Student: What is the exposed phenylalanine near the end of this target's helix?

Tutor: It is the second of two consecutive phenylalanines in the conjugal transfer protein TraD from Alphaproteobacteria, and our nanobody sits against it. Every structure and binding outcome here is computed by a model, with nothing measured.

Student: These are the sequences, with both chains numbered sequentially rather than by an antibody scheme.

Target: MRRPRDYDAEMKLLADKAKALQDRKLRELGQLVTATGADSLGVDVLAGVLVKAAATTDMVQKEEWRTTGAVFFLRGRNAQSGAAKDTARRAKVASSPEPSTGTAGAG

Starting nanobody: QVQLQESGGGLVQAGGSLRLSCAASGHVDSISAVGWFRQAPGKEREFVGAIRIFLNFYSYADSVKDRFTISRDNAKNTVYLEMNNLKPEDTAVYYCAADLTFRVGLDRPENYDYWGQGTQVTVSS

Co-folded model of the target and the binder:
Amino acid sequence: MRRPRDYDAEMKLLADKAKALQDRKLRELGQLVTATGADSLGVDVLAGVLVKAAATTDMVQKEEWRTTGAVFFLRGRNAQSGAAKDTARRAKVASSPEPSTGTAGAG
Amino acid sequence: QVQLQESGGGLVQAGGSLRLSCAASGHVDSISAVGWFRQAPGKEREFVGAIRIFLNFYSYADSVKDRFTISRDNAKNTVYLEMNNLKPEDTAVYYCAADLTFRVGLDRPENYDYWGQGTQVTVSS
């Protein structure tokens, strides 16, 4: 006993799946901006950096960026700024002994 | 709410090839990354490789780079690990794992929410 196929329904399911994959890709690119901390630049600086990066033809620089990104995806954020790293270390040390009091504000 | 099932393991001679499958079921649309790990007897679990599904980004451990390839079939919700030029030191139980949130640090087992039961790969000399 043969059952007829609904090719129009099959085509719509494929189209819907393709759109969902594209939407998820865009969402994860946004999550990458947050995970790298690039969202703290402000949207005009972020757009400027991205426009310049997309226009570059320096293959050596692109390879350096690719390597940095690969390490980021593999191991997570490695602090390039010693300030952020030093702050995290000081917080851990402070949480072991009695914490210091907060800042007294002269408002 | 995600289930993972590995298959395709077995016994193979050194220099041979195998393809492992990681079939996902349940809430599969939420899977952000799939990682492959392996564990030999008496050793800790070792990162093999991973794919970020929606960013199409692949990462591999140095020990398997150029011999192993990860691919996927979105229609079947299956990720593959193609292993070529197998060596006796590749002998292990291979696990696939799924990260449902966007976590960075693909080589860290603690970043994965769901794990398969594993499939044995044995490479004879």

How do they meet?

Tutor: That phenylalanine is the target's Phe73. The binder's CDR3 loop forms backbone hydrogen bonds with it and with Leu74. The binder's Phe54 and Leu55, in CDR2, and Phe102, in CDR3, rest on a target helix spanning Leu21 to Ala35. All changes are to the binder.

Student: Which way do D29E, F54M, L55N and D107E together move predicted binding?

Tutor: Sharply downward. The model cannot place this variant reliably, so the new contacts are unknown. Phe54 originally covers the target's Leu21, Arg24, Lys25 and Glu28, while Leu55 touches Glu28, Leu29 and Phe73. Losing a ring and adding a polar amide may spoil that packing, but the salt bridge from the binder's Asp107 to Arg75 is also at stake.

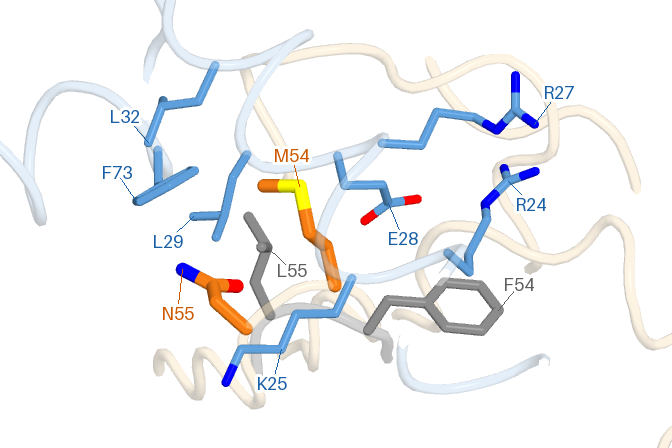
F54M and L55N near target Arg24, Glu28 and Leu29, with old side chains gray, new ones orange and target residues blue. In every panel, a dashed line is a polar contact in that particular model; the description keeps to bonds found in a majority of the models.

Student: Would the model prefer D29I, F57L, L100V and L106F over the starting design?

Tutor: Yes, and this becomes the best design so far. Phe106 keeps both backbone bonds and packs against the target's Leu74 as well as Phe73, plausibly because a ring covers more hydrophobic surface. In CDR1, Ile29 gains a backbone hydrogen bond to the target's Arg24. Leu57 gives up Ala70, Val100 makes no lasting contact, and in the shifted pose the binder's Arg52 and Leu55 leave Phe73. No single change can take the credit.

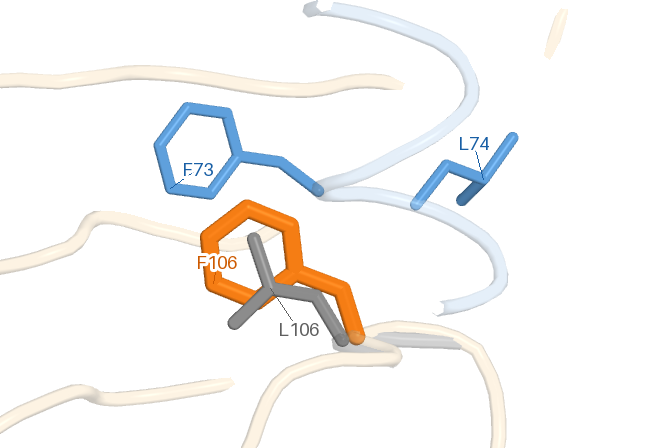
L106F beside target Phe73 and Leu74.

Student: Do S30R, L57G, G105F and F106L improve predicted binding?

Tutor: No, they make it much worse, and no dependable pose emerges. The binder's Gly105 bonds to the backbone of the target's Phe73, where a bulky ring might not fit. The changes at 57 and 106 also remove hydrophobic surface facing Phe73.

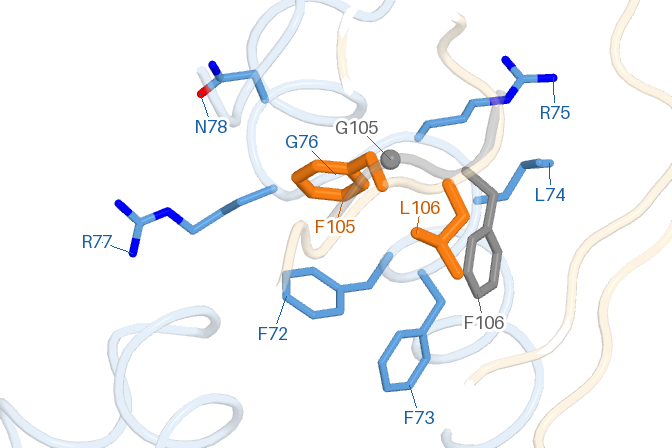
G105F and F106L near target Phe73, Leu74 and Arg75.

Student: Can F54S with F106P out-bind the best design so far?

Tutor: No, it is predicted to fall far short, with no trustworthy placement. Serine is too small to replace Phe54 along the target helix. Proline lacks a backbone NH, so it could disrupt position 106's bonding to the target's Phe73 and Leu74.

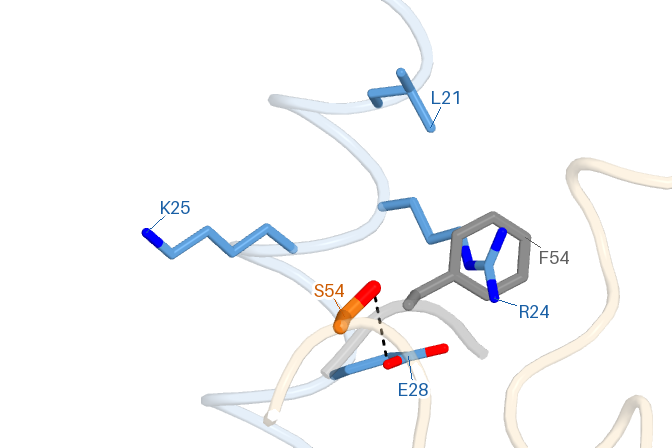
F54S beside target Leu21, Arg24, Lys25 and Glu28.

Student: Weaker or stronger: the binder with F54M and R103L?

Tutor: Much weaker, by prediction. The pose moves, yet Met54 touches the same four target residues as Phe54, and position 103 in CDR3 has no stable contact either way. The contacts alone don't explain the drop.

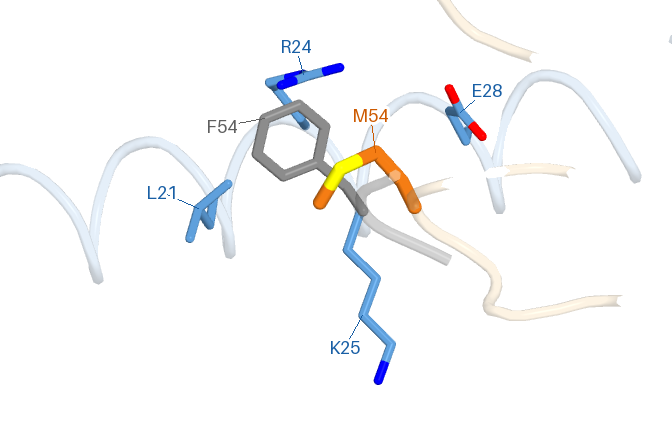
F54M against target Leu21, Arg24, Lys25 and Glu28.

Student: In what direction, if any, do V104M and E110F move binding?

Tutor: Predicted binding stays about level, so neither is kept. Methionine packs on the target's Phe72 and Phe73 as valine does, suggesting room for another hydrophobic shape. Position 110 stays clear of the target, and the binder's Arg52 regains Phe73 with no net benefit.

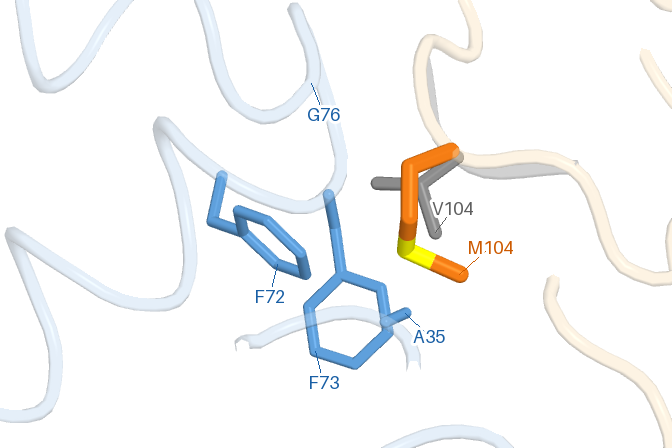
V104M beside target Phe72 and Phe73.

Student: Would S30D, F54E, L57F and S59Y be preferred over the best design so far?

Tutor: No, the existing design is predicted to bind far better. In a shifted pose, Phe57 recovers the target's Ala70, Tyr59 packs on Leu74, and Asp30 only grazes Arg24, as serine does. Glu54, however, keeps just Arg24 of its four partners. That lost coverage, with a negative charge near the target's Glu28, may outweigh the gains.

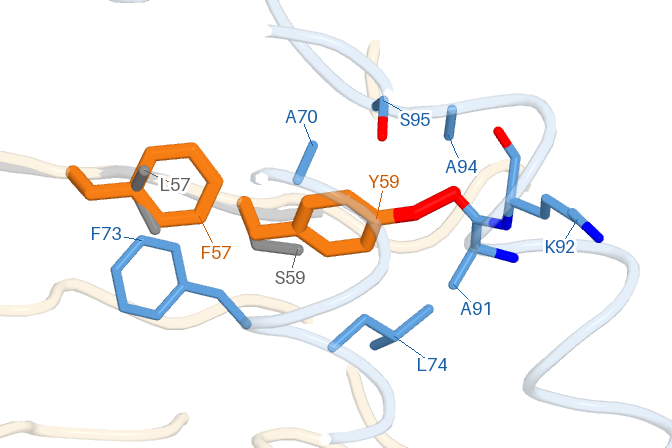
S59Y and L57F near target Ala70, Phe73 and Leu74.

Student: Do F102Y and R103I improve binding?

Tutor: No, the prediction is far worse and the pose uncertain. The binder's Phe102 lies against the target's Glu28, Gln31 and Leu32. Tyrosine's hydroxyl could be hard to accommodate there, though the loss of Arg103 may contribute too.

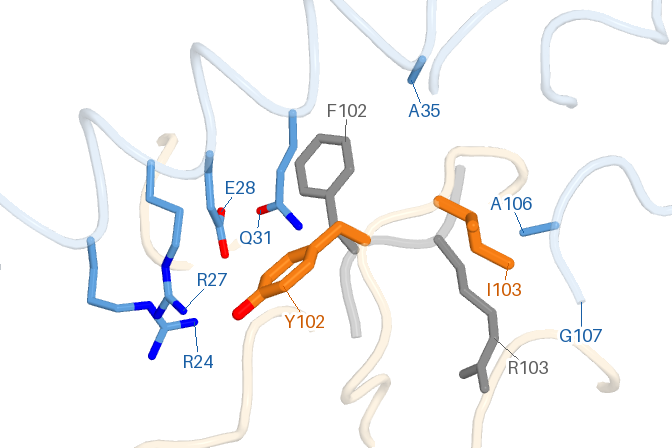
F102Y and R103I near target Glu28, Gln31 and Ala35.

Student: Can the variant with F102Y, V104L, E110Q and N111S beat the best design so far?

Tutor: No, it trails badly in the model, again without a reliable pose. The binder's Glu110 and Asn111 have no lasting contacts to lose, and leucine keeps position 104 hydrophobic. Tyr102 is therefore the likeliest suspect, now with Arg103 intact, although it is never tested alone.

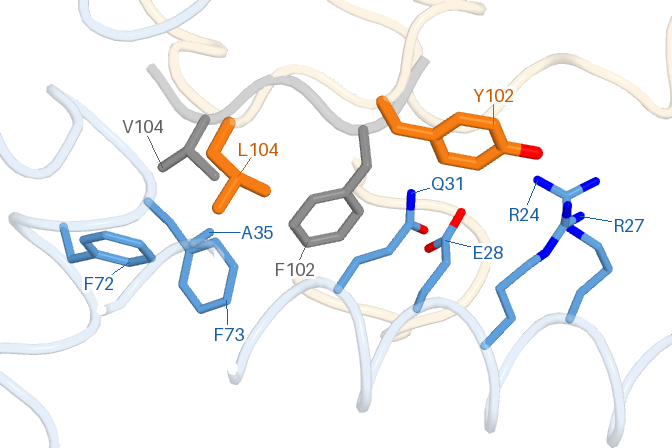
F102Y and V104L near target Glu28, Gln31, Phe72 and Phe73.

Student: Weaker or stronger with R103W and N111L?

Tutor: Far weaker in the prediction. Neither position holds the target before or after, but the pose shifts and the binder's Arg108 loses its hydrogen bond to the backbone of the target's Arg75. These residues may matter indirectly, by shaping CDR3.

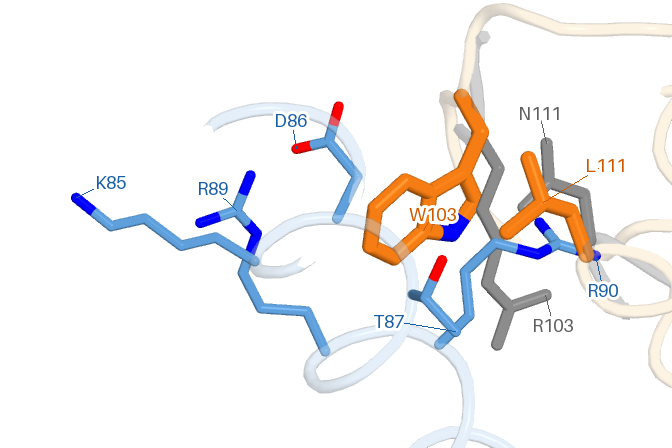
R103W and N111L, with target Lys85, Asp86, Arg89 and Arg90.

Student: Which way do R103D and F106W move binding?

Tutor: Steeply downward, the model says. The binder repositions, and Trp106 keeps its backbone bonds and its packing on the target's Phe73 but loses side-chain contact with Leu74. A larger ring need not cover more. Asp103 makes no stable contact, so any cost of reversing that charge is probably indirect.

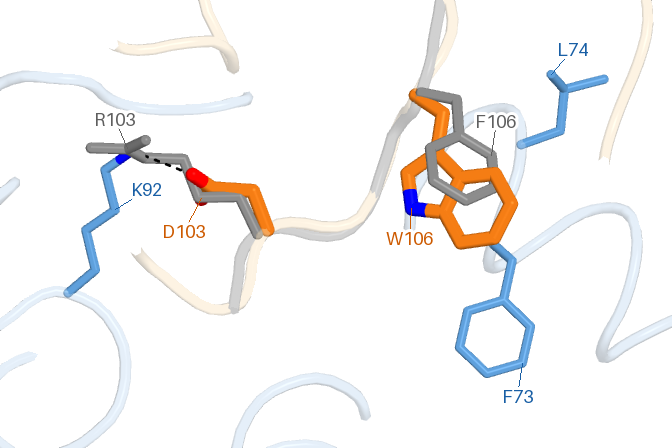
F106W and R103D, with target Phe73, Leu74 and Lys92.

Student: Would the model favor F54H with D107A?

Tutor: No, it favors the best design so far by a wide margin. His54, smaller and more polar than phenylalanine, loses the target's Leu21. Ala107 keeps its backbone bond and packing with Leu74, but the pose shifts and the binder's Arg108 loses its bond to Arg75. Either loss could matter.

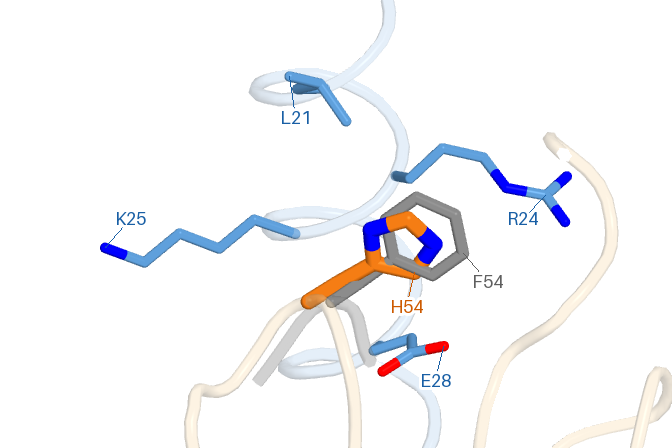
F54H beside target Leu21, Arg24, Lys25 and Glu28.

Student: Do S30D and L57Y improve binding?

Tutor: Yes, predicted binding improves, making this the best design so far. With the pose adjusted, Asp30 forms a backbone hydrogen bond to the target's Arg24, which serine only brushes. Tyr57 packs on Phe73 as leucine does, perhaps more favorably with an aromatic ring. S30D also appears in the much weaker design containing F54E, so its value may depend on its company.

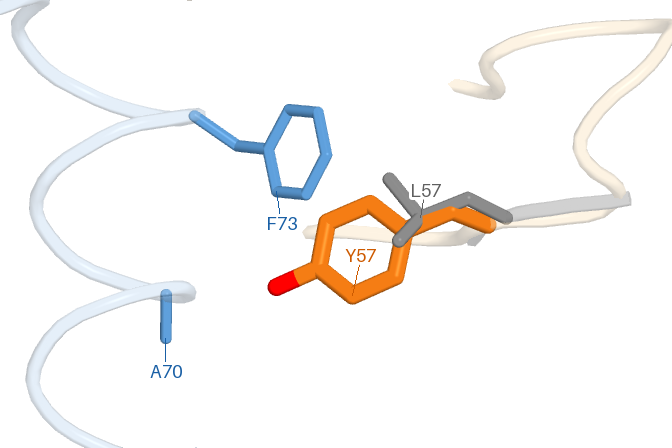
L57Y beside target Ala70 and Phe73.

Student: Can S32G, L55H, F102L and F106L out-bind that design?

Tutor: No, they fall far short in the prediction, leaving no credible pose. Glycine cannot reproduce Ser32's side-chain hydrogen bond to the target's Glu28. Histidine brings polarity beside the target's Leu29, and two contacting rings become leucines. Several supports probably weaken at once.

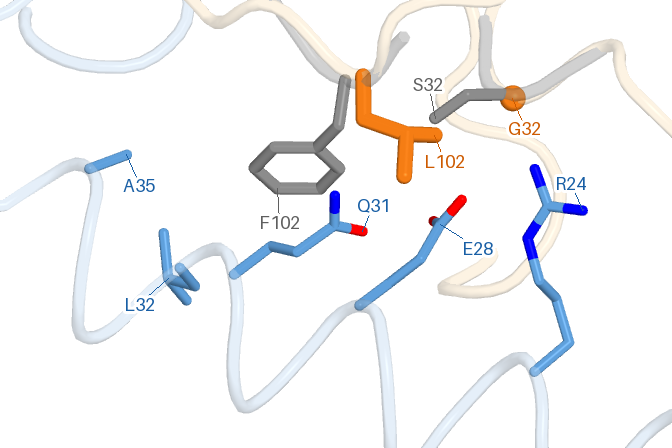
F102L and S32G near target Glu28, Gln31 and Leu32.

Student: Weaker or stronger with D30N, G105Q, D107E and R108D?

Tutor: Weaker, as modelled, with a shifted pose. Asn30 loses the bond to the target's Arg24. Gln105 packs on Leu74 and Arg75 but gives up glycine's backbone bond to Phe73. Glu107 holds Leu74 while losing Arg75, and Asp108 loses even arginine's faint touch there. The new packing apparently does not repay these losses.

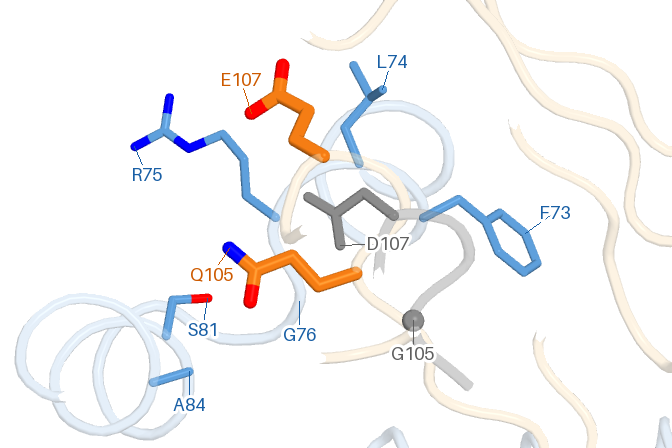
G105Q and D107E near target Phe73, Leu74 and Arg75.

Student: In what direction do L55I and F106L move binding?

Tutor: Downward, by prediction. As the pose shifts, Ile55 keeps the target's Leu29 and trades Glu28 for Phe73, which the binder's Arg52 also regains. Leu106 retains both backbone bonds but stops packing on Leu74. That mirrors the earlier L106F change and fits a preference for phenylalanine, without isolating it.

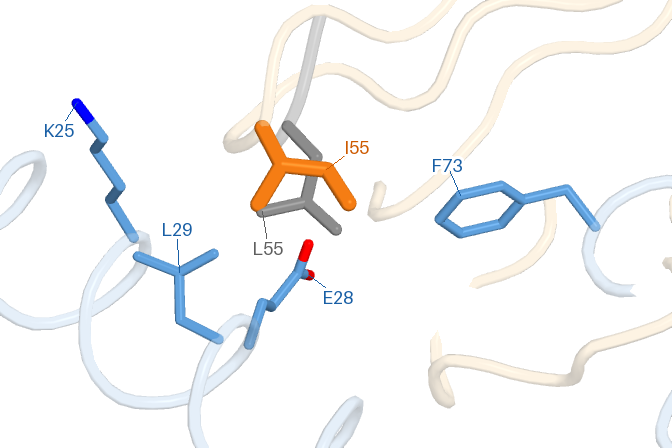
L55I near target Glu28, Leu29 and Phe73.

Student: Would F54L, L55I, F106N and D107R be preferred?

Tutor: No, the best design so far is predicted to bind much better, and this variant cannot be placed with confidence. It removes the ring at 54, now resting on the target's Arg24 and Glu28, and makes 106 polar against Phe73 and Leu74. Arg107 may also repel the target's Arg75.

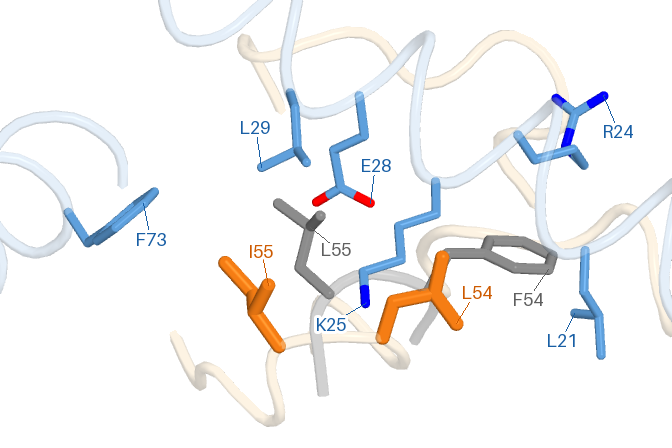
F54L and L55I near target Arg24, Glu28, Leu29 and Phe73.

Student: Which design comes out best overall?

Tutor: The one carrying D29I, S30D, F57Y, L100V and L106F relative to the start. It is predicted to bind better than the starting nanobody, with moderate confidence in the interface.

Final sequence: QVQLQESGGGLVQAGGSLRLSCAASGHVIDISAVGWFRQAPGKEREFVGAIRIFLNYYSYADSVKDRFTISRDNAKNTVYLEMNNLKPEDTAVYYCAADVTFRVGFDRPENYDYWGQGTQVTVSS

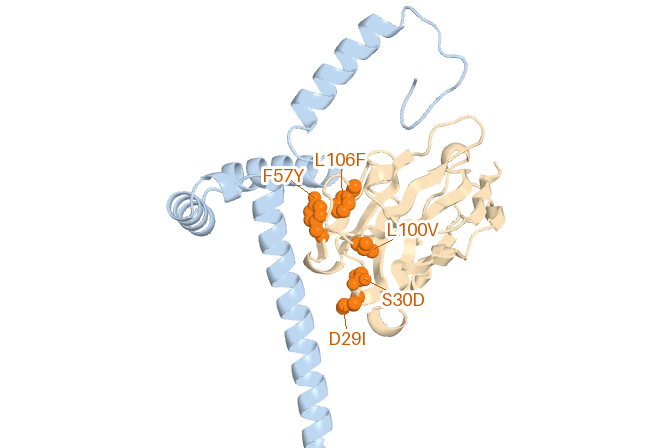
The final complex, with the target pale blue, the binder pale orange and side chains that differ from the start as orange spheres.

Student: So what does this target want from a binder?

Tutor: The predictions favor hydrophobic cover over the target's Phe72, Phe73 and Leu74, from the binder's Tyr57, Phe106, framework Phe47, and valine or methionine at 104. They favor backbone bonds from Gly105, Phe106 and Asp107 to that same stretch. Along the target helix from Arg24 to Leu32, they favor phenylalanine at binder positions 54 and 102 and leucine at 55, with Ser32 bonding to Glu28 and Ile29 and Asp30 making backbone bonds to Arg24.

They disfavor designs that replace either of those two phenylalanines, add bulk at 105, or put proline or a polar side chain at 106. Every design replacing the binder's Arg103 also fares much worse, despite its lack of steady contact. Because changes always come in groups, these position-by-position preferences remain inferences.